# Mutating a minibinder against an ancillary SecYEG translocon subunit

The target, a gammaproteobacterial ancillary SecYEG translocon subunit (possibly one domain of it): MTEMRTEEEQIEAIKNWWKENGMQTIAAVVIVAGGWFGYQGWQSQKQDAGEGASAVYQQVLELSGSEQEQDLAQRGLLLDQLKTDFSSTVYASYAALFKAKDAVNAGNLEEAVTELEFAKQNATTEELSHLATIRLARVKIAQQAYDEALSLLAVETMGAFEGQYLEVKGDALKAKGEVDAARDAYSQAVAANQRDGANNPIVEMKLDDLAVN

The starting 94-residue minibinder: SREPQRIVRRLLEMLERVKEDFREGNPLYFRRLMIFMGAIDSLLWVFPDIGDEDPAIRIKLEYAYDLFLDLSAITPATPDEARDALEDAYDRLG

Folding the sequences together gives this model.
């Protein structure tokens, strides 16, 4: 596969960063997520059937490190159980998100859409709904369903996901060939992240790619 | 181009800022974590081959995403499970 020289340099630097910082990235996510859970997740979680679903989901996590065919098959059964027997719990949405990732990795975009729509419809928190919506929009772009992606992204409130919404909007507009509108969407994503004192270098790369050549 | 070095530096800066915000109890830590995780999510979507050289890192990142979702689902009826999951996560970092 032939890629632009700038893109090849970015890929190489990112790969080196992953080798040196992958464990630290995982560490940071876990630490901050744990702190957030102790304050925010307890208050937002009101599950009466959650103890049974939680146990099934923990089995899914334990099997996720295995590449053995029997373990992958068992994991699939547990994911289906979460969706069917525990559909009123957040774990049904987690299972659908898991299946959507598997489907994308297998190239089955239609199944990924089905799973992401389920996760969105069953989302019990705004964060989960935003995550499912953004991932669904990305899959729709991959299907060349750009107007559907843009419609999904046209939400009234974006919360902490504003930068991600605007980035994926830019992706859809770029794929449609609307380069000026894509550049504007990426610029707004950068501005949204900067209002929270953060910068997403992937969005900046996407914006720079539209300004050069 | 300086773009690859800038990308790596900014990812490290985002990570360090989120860790500091959490340590300080800064209320923006969650919003900045979401921005950082969004950057990683975009990275993996744009460059799906990045994990092929070290699949263990990609698997651990996806596991951390799932663990974050799992921690958010622990109910008040399981405060000991919440503590155990948090302690287990910290031990894996060590």
């Amino acid at each position: 596969m032939t890629e632009m020289r700038t893109e090849e340099e970015q890929i190489e630097a990112i790969k080196n960063w992953w080798k040196e910082n992958g464990m630290q990235t995982i560490a940071a996510v876990v630490i901050v997520a744990g702190g957030w859970f102790g304050y925010q997740g307890w208050q937002s979680q009101k599950q009466d059937a959650g103890e049974g679903a939680s146990a099934v989901y923990q089995q899914v996590l334990e099997l996720s490190g295995s590449e053995q065919e029997q373990d992958l098959a068992q994991r699939g059964l547990l994911l289906d159980q979460l969706k069917t027997d525990f559909s009123s719990t957040v774990y049904a949405s987690y299972a659908a998100l898991f299946k959507a990732k598997d489907a994308v990795n297998a190239g089955n975009l239609e199944e990924a859409v089905t799973e992401l729509e389920f996760a969105k419809q069953n989302a019990t928190t705004e964060e989960l709904s935003h995550l499912a919506t953004i991932r669904l929009a990305r899959v729709k772009i991959a299907q060349q369903a750009y107007d559907e992606a843009l419609s999904l992204l046209a939400v009234e409130t974006m919360g902490a996901f504003e930068g991600q919404y605007l980035e994926v909007k830019g992706d859809a507009l770029k794929a449609k060939g609307e380069v000026d509108a894509a550049r504007d969407a990426y610029s707004q994503a950068v501005a949204a992240n900067q209002r929270d004192g953060a910068n997403n270098p992937i969005v900046e790369m996407k914006l720079d790619d539209l300004a050069v050549n | 181009s300086r773009e690859p070095q800038r990308i790596v530096r900014r990812l490290l800066e985002m990570l360090e800022r989120v860790k500091e915000d959490f340590r300080e109890g800064n209320p923006l830590y969650f919003r900045r974590l979401m921005i950082f995780m969004g950057a990683i999510d975009s990275l993996l979507w744009v460059f799906p081959d990045i994990g092929d050289e070290d699949p263990a890192i990609r698997i651990k990142l996806e596991y951390a995403y799932d663990l974050f979702l799992d921690l958010s689902a622990i109910t008040p009826a399981t405060p000991d499970e919440a503590r155990d999951a948090l302690e287990d996560a910290y031990d894996r970092l060590g």

The site was largely helical. Binder helix 1 lay against target Trp17 and Pro201, helix 2 reached target Arg135, Arg138, Phe161 and Asp196, and helix 3 met target Leu61, Tyr94, Phe98 and Lys101. All structures and binding outcomes here were computed rather than measured.

## Tyr63 to Leu

Set against the starting design, the Tyr63 to Leu variant was indistinguishable in predicted binding. The pose shifted, but leucine in helix 3 packed against target Leu61 as tyrosine had, suggesting that this contact needed no ring. Tyrosine stayed.

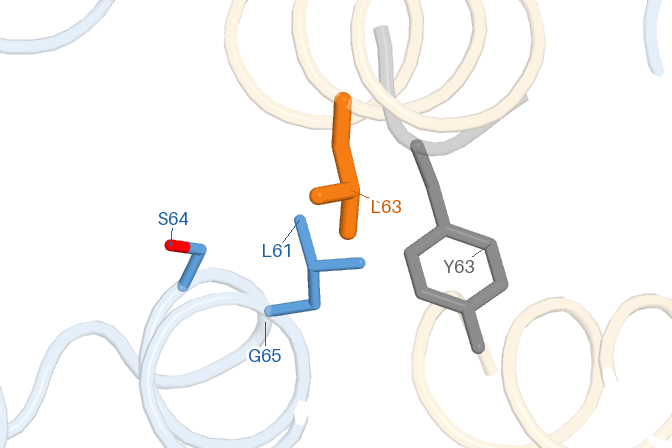
Binder Tyr63 to Leu beside target Leu61, Ser64 and Gly65, with the old side chain gray, the new orange and target residues blue. Here and below, any dashes link polar atoms that lie close in one sampled model; the discussion ignores those that don't recur across predictions.

## Glu3 to Phe

For predicted binding, Glu3 to Phe was neutral. Glutamate in the N-terminal loop had only grazed target Gln10, whereas phenylalanine rested on Gln10 and Met205. The added contact brought no evident benefit and was not kept.

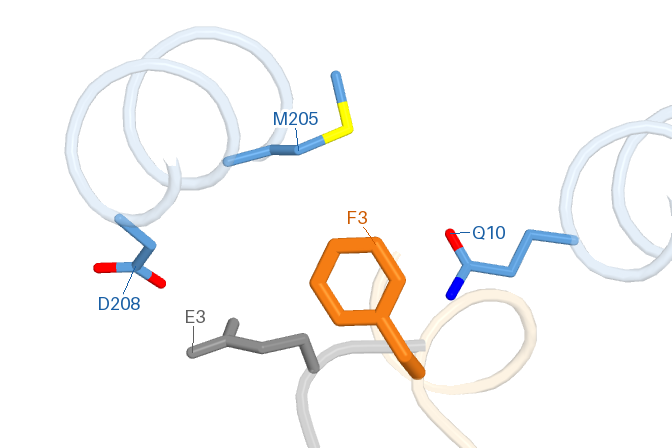
Binder Glu3 to Phe near target Gln10, Met205 and Asp208.

## Leu93 to Phe

The Leu93 to Phe mutation left modelled affinity about the same. Leucine in helix 4 had no steady partner, while the larger ring reached target Met23 and Ile26. Despite this hydrophobic match, the starting design remained the running best.

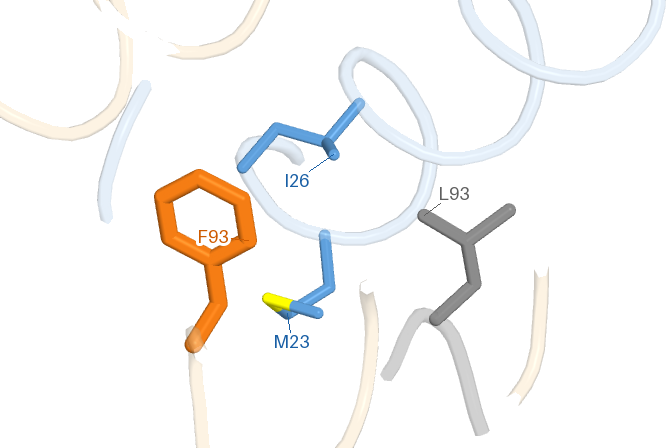
Binder Leu93 to Phe, overlaid near target Met23 and Ile26.

## Tyr65 to Phe

The Tyr65 to Phe variant was predicted to bind more strongly and became the running best. Tyrosine in helix 3 had just brushed target Arg135; phenylalanine packed against both Arg135 and Leu131. Removing the hydroxyl probably let the ring settle on nonpolar surface without burying a polar group. Binder Asp70 also gained contact with target Tyr91.

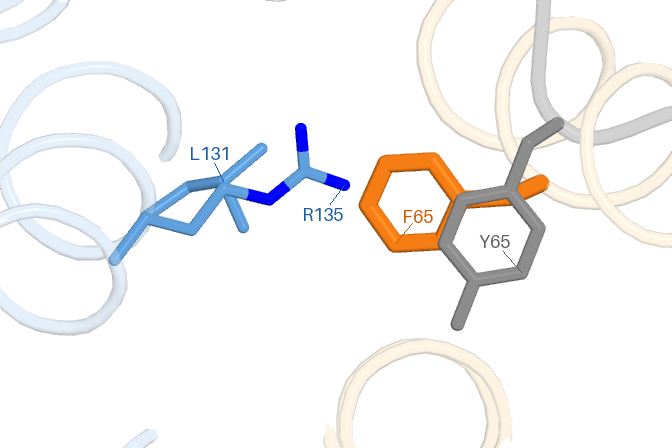
Binder Tyr65 to Phe beside target Leu131 and Arg135.

## Met34 to Gln

Against the running best, Met34 to Gln was inferior in predicted binding. Methionine in helix 2 had touched target Glu127, Ala160 and Phe161, but glutamine kept only Ala160, and the pose shifted. A polar amide presumably suited this largely nonpolar patch less well.

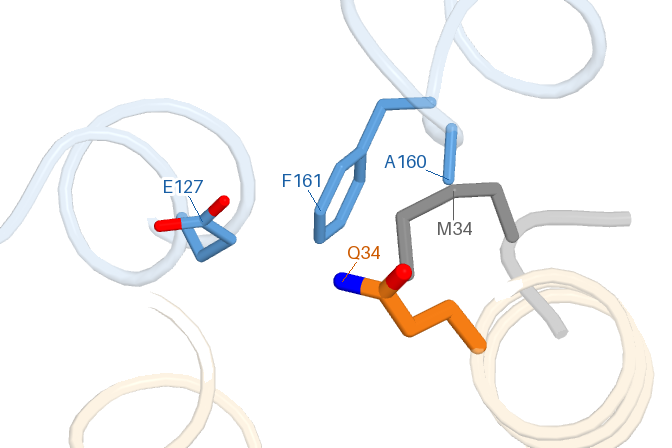
Binder Met34 to Gln, overlaid near target Glu127, Ala160 and Phe161.

## Glu3 to Met

Glu3 to Met was detrimental to modelled binding. Glutamate now had no steady partner, and methionine reached target Met205, as phenylalanine had. Elsewhere, binder Leu69 and Asp70 lost contact with target Tyr94 and Tyr91, respectively, which may have mattered more.

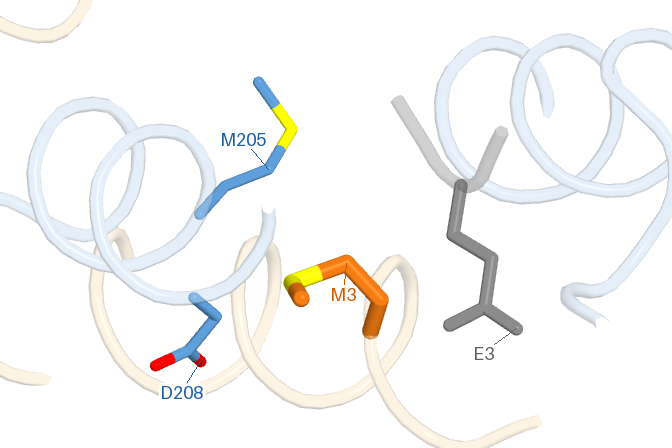
Binder Glu3 to Met, overlaid near target Met205 and Asp208.

## Gly38 to Arg

The Gly38 to Arg mutation sharply reduced predicted affinity. Glycine in helix 2 had lightly touched target Arg138, Gln164 and Asn200. With arginine the complex could not be modelled reliably, so crowding and repulsion from target Arg138 are only plausible explanations.

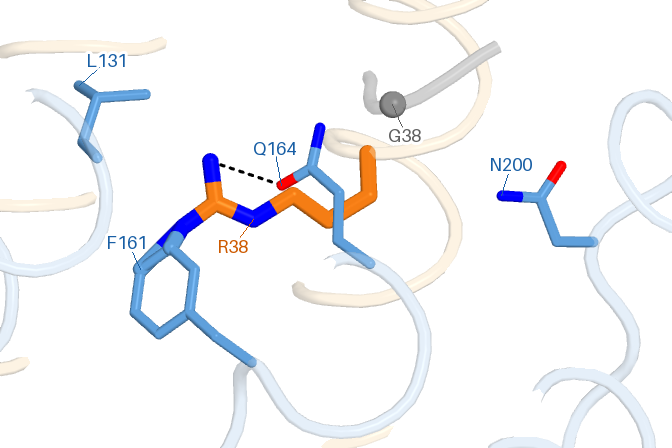
Binder Gly38 to Arg near target Leu131, Phe161, Gln164 and Asn200.

## Pro76 to Asp

The Pro76 to Asp variant was predicted to bind far more strongly and became the running best, retaining Phe65. Neither loop residue made steady contact with the target, so direct contacts do not explain the gain. The pose shifted, and binder Asp70 stopped packing on target Tyr91; perhaps releasing proline's backbone constraint let the binder seat differently.

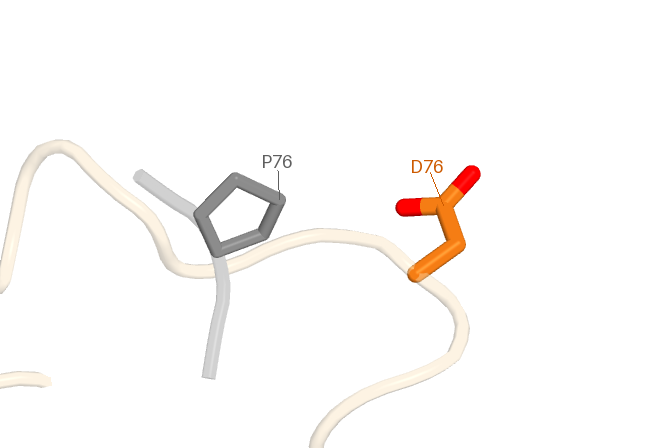
Binder Pro76 to Asp, overlaid, with no target residue close enough to draw.

## Met34 to Gln with Asp76 present

Set against this running best, Met34 to Gln was far inferior in predicted binding. Glutamine again kept target Ala160 and lost Phe161, this time also giving up a backbone hydrogen bond with target Gln164 as the pose shifted. Both trials pointed to a hydrophobic preference here.

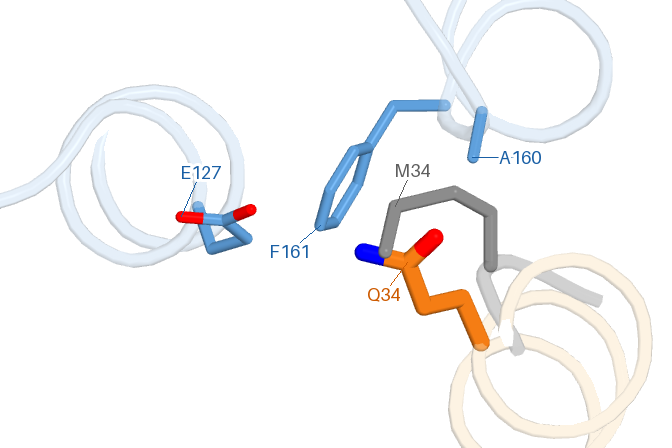
Binder Met34 to Gln, overlaid beside target Glu127, Ala160 and Phe161.

## Pro4 to Phe

For predicted binding, Pro4 to Phe was highly detrimental. Proline in helix 1 had no steady partner in the running best, and phenylalanine found target Ile14. The accompanying shift, however, brought binder Glu3 near the like-charged target Asp209 and pulled binder Leu69 off target Tyr94, changes that may have outweighed the new packing.

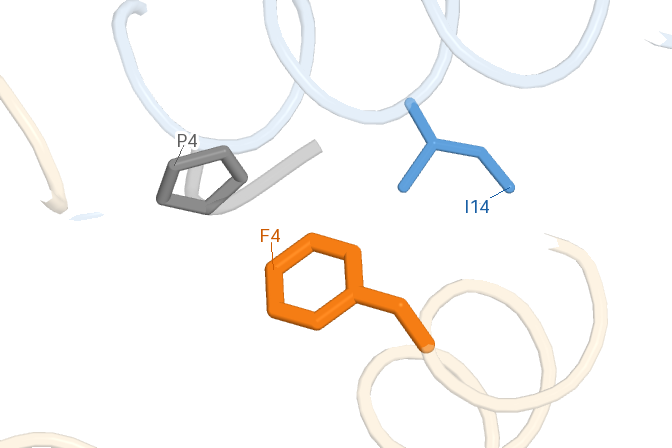
Binder Pro4 to Phe, overlaid near target Ile14.

## Glu81 to Phe

The Glu81 to Phe mutation greatly reduced modelled affinity. Neither residue in helix 4 engaged the target steadily, so the cause was presumably indirect. The pose moved, and binder Asp70 lost its contact with target Tyr57 and its hydrogen bond to target Tyr91.

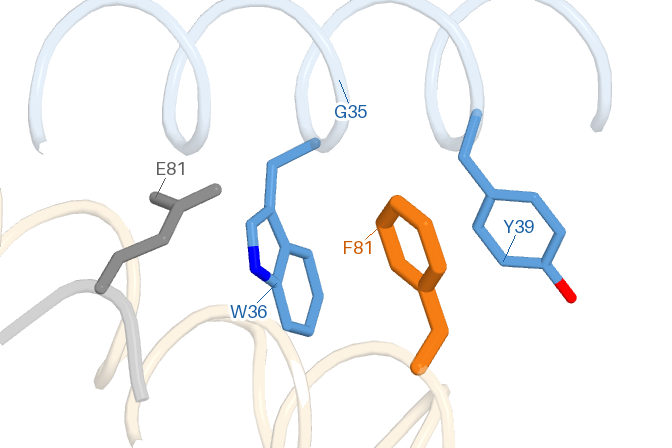
Binder Glu81 to Phe, overlaid near target Gly35, Trp36 and Tyr39.

## Glu62 to Asp

The Glu62 to Asp variant was predicted to bind much less strongly. Glutamate in helix 3 had lain against target Lys101 and hydrogen-bonded to target Asn105. Aspartate held neither in the shifted pose; it has the same charge but was probably too short.

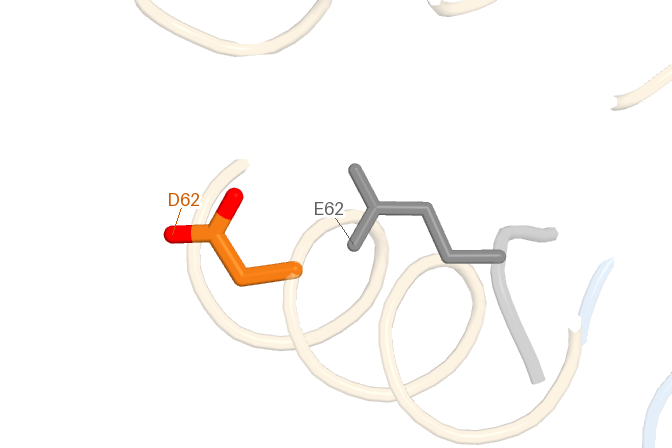
Binder Glu62 to Asp, overlaid, with no target residue within drawing range.

## Glu62 to Leu

Compared with the running best, Glu62 to Leu was far inferior in predicted binding. The pose shifted, and leucine still packed against target Lys101 but could not hydrogen-bond to target Asn105. Packing alone seemed insufficient.

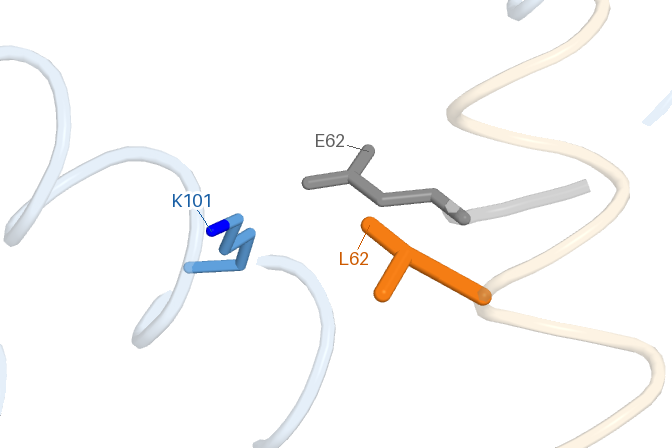
Binder Glu62 to Leu, overlaid beside target Lys101.

## Glu62 to Gln

Glu62 to Gln was strongly detrimental to modelled binding. Glutamine matches glutamate's length without its charge, and it held neither target Lys101 nor Asn105. The position apparently needed both reach and a carboxylate, although all three replacements also shifted the pose and broke binder Asp70's hydrogen bond to target Tyr91.

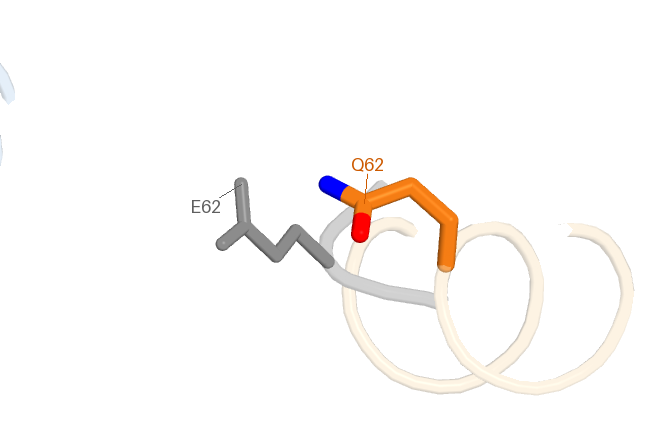
Binder Glu62 to Gln, overlaid, with no target residue near enough to show.

## Asp66 to Glu

The Asp66 to Glu mutation markedly reduced predicted affinity. Aspartate in helix 3 had packed on target Phe98 and formed a salt bridge with Lys101. Glutamate instead paired with target Arg135 and contacted Tyr94 and Leu97, while binder Leu69 lost target Tyr94. The extra methylene seems to have favored a different, poorer seating.

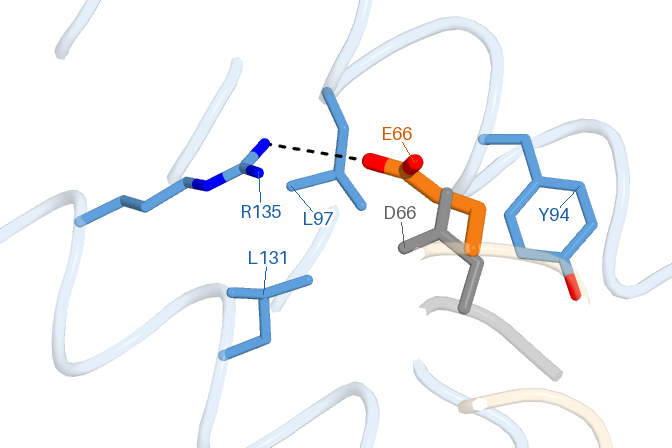
Binder Asp66 to Glu, overlaid near target Tyr94, Leu97, Leu131 and Arg135.

## Arg2 to Met

The Arg2 to Met variant was expected to bind far less strongly. Arginine in the N-terminal loop had formed a salt bridge with target Asp209. Methionine lay against target Pro201 and Glu204 in a different pose altogether, suggesting that the charge pair had helped orient the binder.

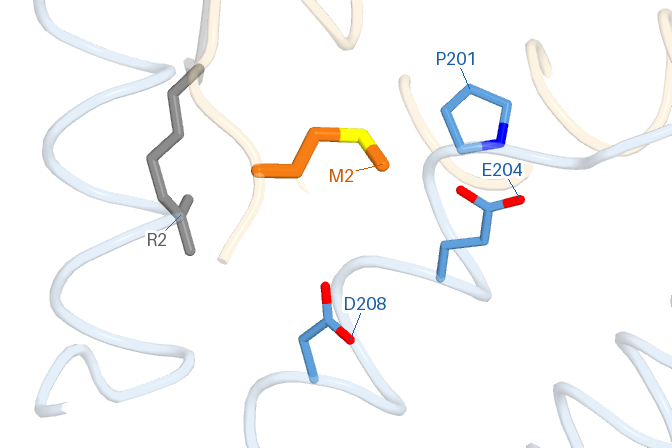
Binder Arg2 to Met, overlaid near target Pro201, Glu204 and Asp208.

## Ile7 to Gly

Against the running best, Ile7 to Gly was much poorer in predicted binding. Isoleucine in helix 1 had covered target Pro201 and Ile202, whereas glycine only skimmed Pro201 in a shifted pose. It probably left hydrophobic surface uncovered and may also have loosened the helix.

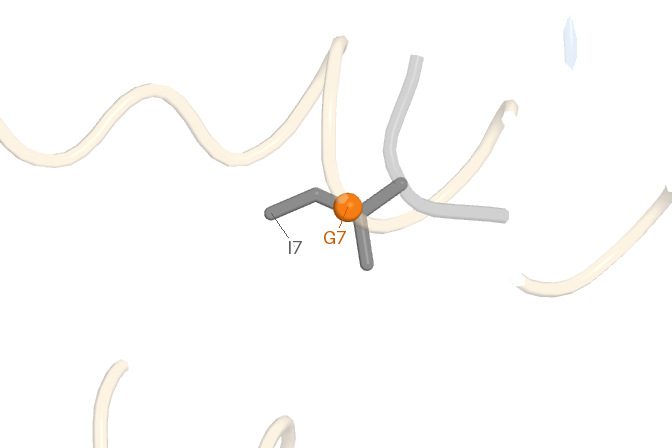
Binder Ile7 to Gly, overlaid, with no target residue close enough to show.

## Asp88 to His

For modelled binding, Asp88 to His was severely detrimental. Neither residue in helix 4 had a steady target partner. The pose shifted and binder Arg31 lost its hydrogen bond to the backbone of target Gly159, but the contacts do not reveal why.

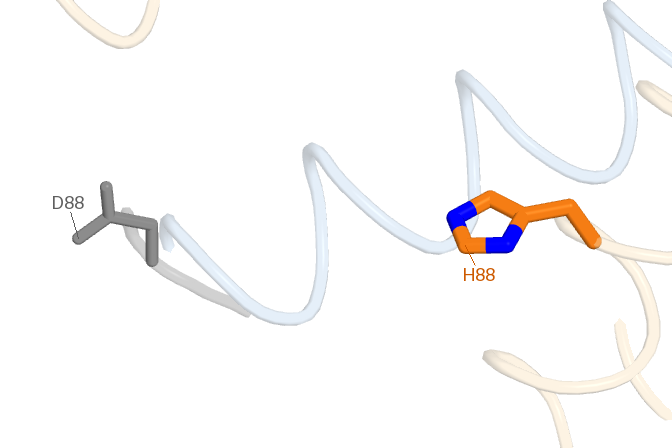
Binder Asp88 to His, overlaid, with no target residue near enough to draw.

## What this target wants from a binder

The best design overall carried Tyr65 to Phe and Pro76 to Asp, and was predicted to bind far better than the start, with a confidently modelled interface.

Its sequence: SREPQRIVRRLLEMLERVKEDFREGNPLYFRRLMIFMGAIDSLLWVFPDIGDEDPAIRIKLEYAFDLFLDLSAITDATPDEARDALEDAYDRLG

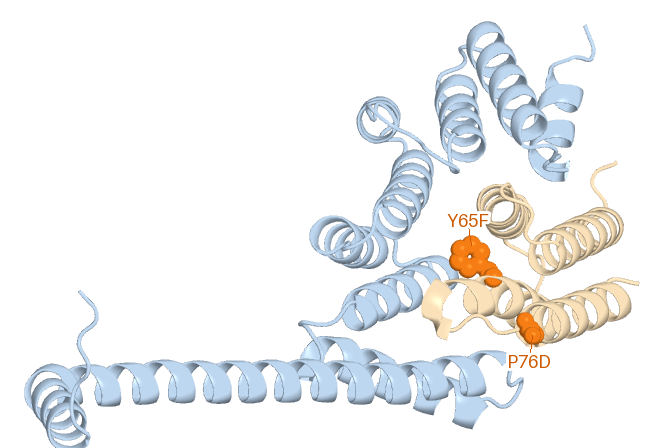
The final complex, with the target pale blue, the binder pale orange and the mutated side chains as orange spheres.

The predictions favor hydrophobic side chains at three binder positions: Ile7 against target Pro201 and Ile202, Met34 against target Ala160 and Phe161, and Phe65 against target Leu131 and Arg135. They also favor well-placed charges: Arg2 for target Asp209, the longer Glu62 for target Lys101 and Asn105, and the shorter Asp66 for target Lys101. Binder position 38 probably needs to stay small, and position 76 did better with aspartate than proline for reasons that remain unclear.

Binder Arg31 against target Gly159 and Asp196, and binder Leu69 and Asp70 against the target's tyrosines, were never mutated, but their contacts often eroded in variants predicted to be weaker. The predictions argue against adding hydrophobic bulk at binder positions 3, 4 or 93 just to gain contact, against treating aspartate and glutamate as interchangeable, and against assuming that residues without target contacts, such as binder Glu81 and Asp88, are free to change.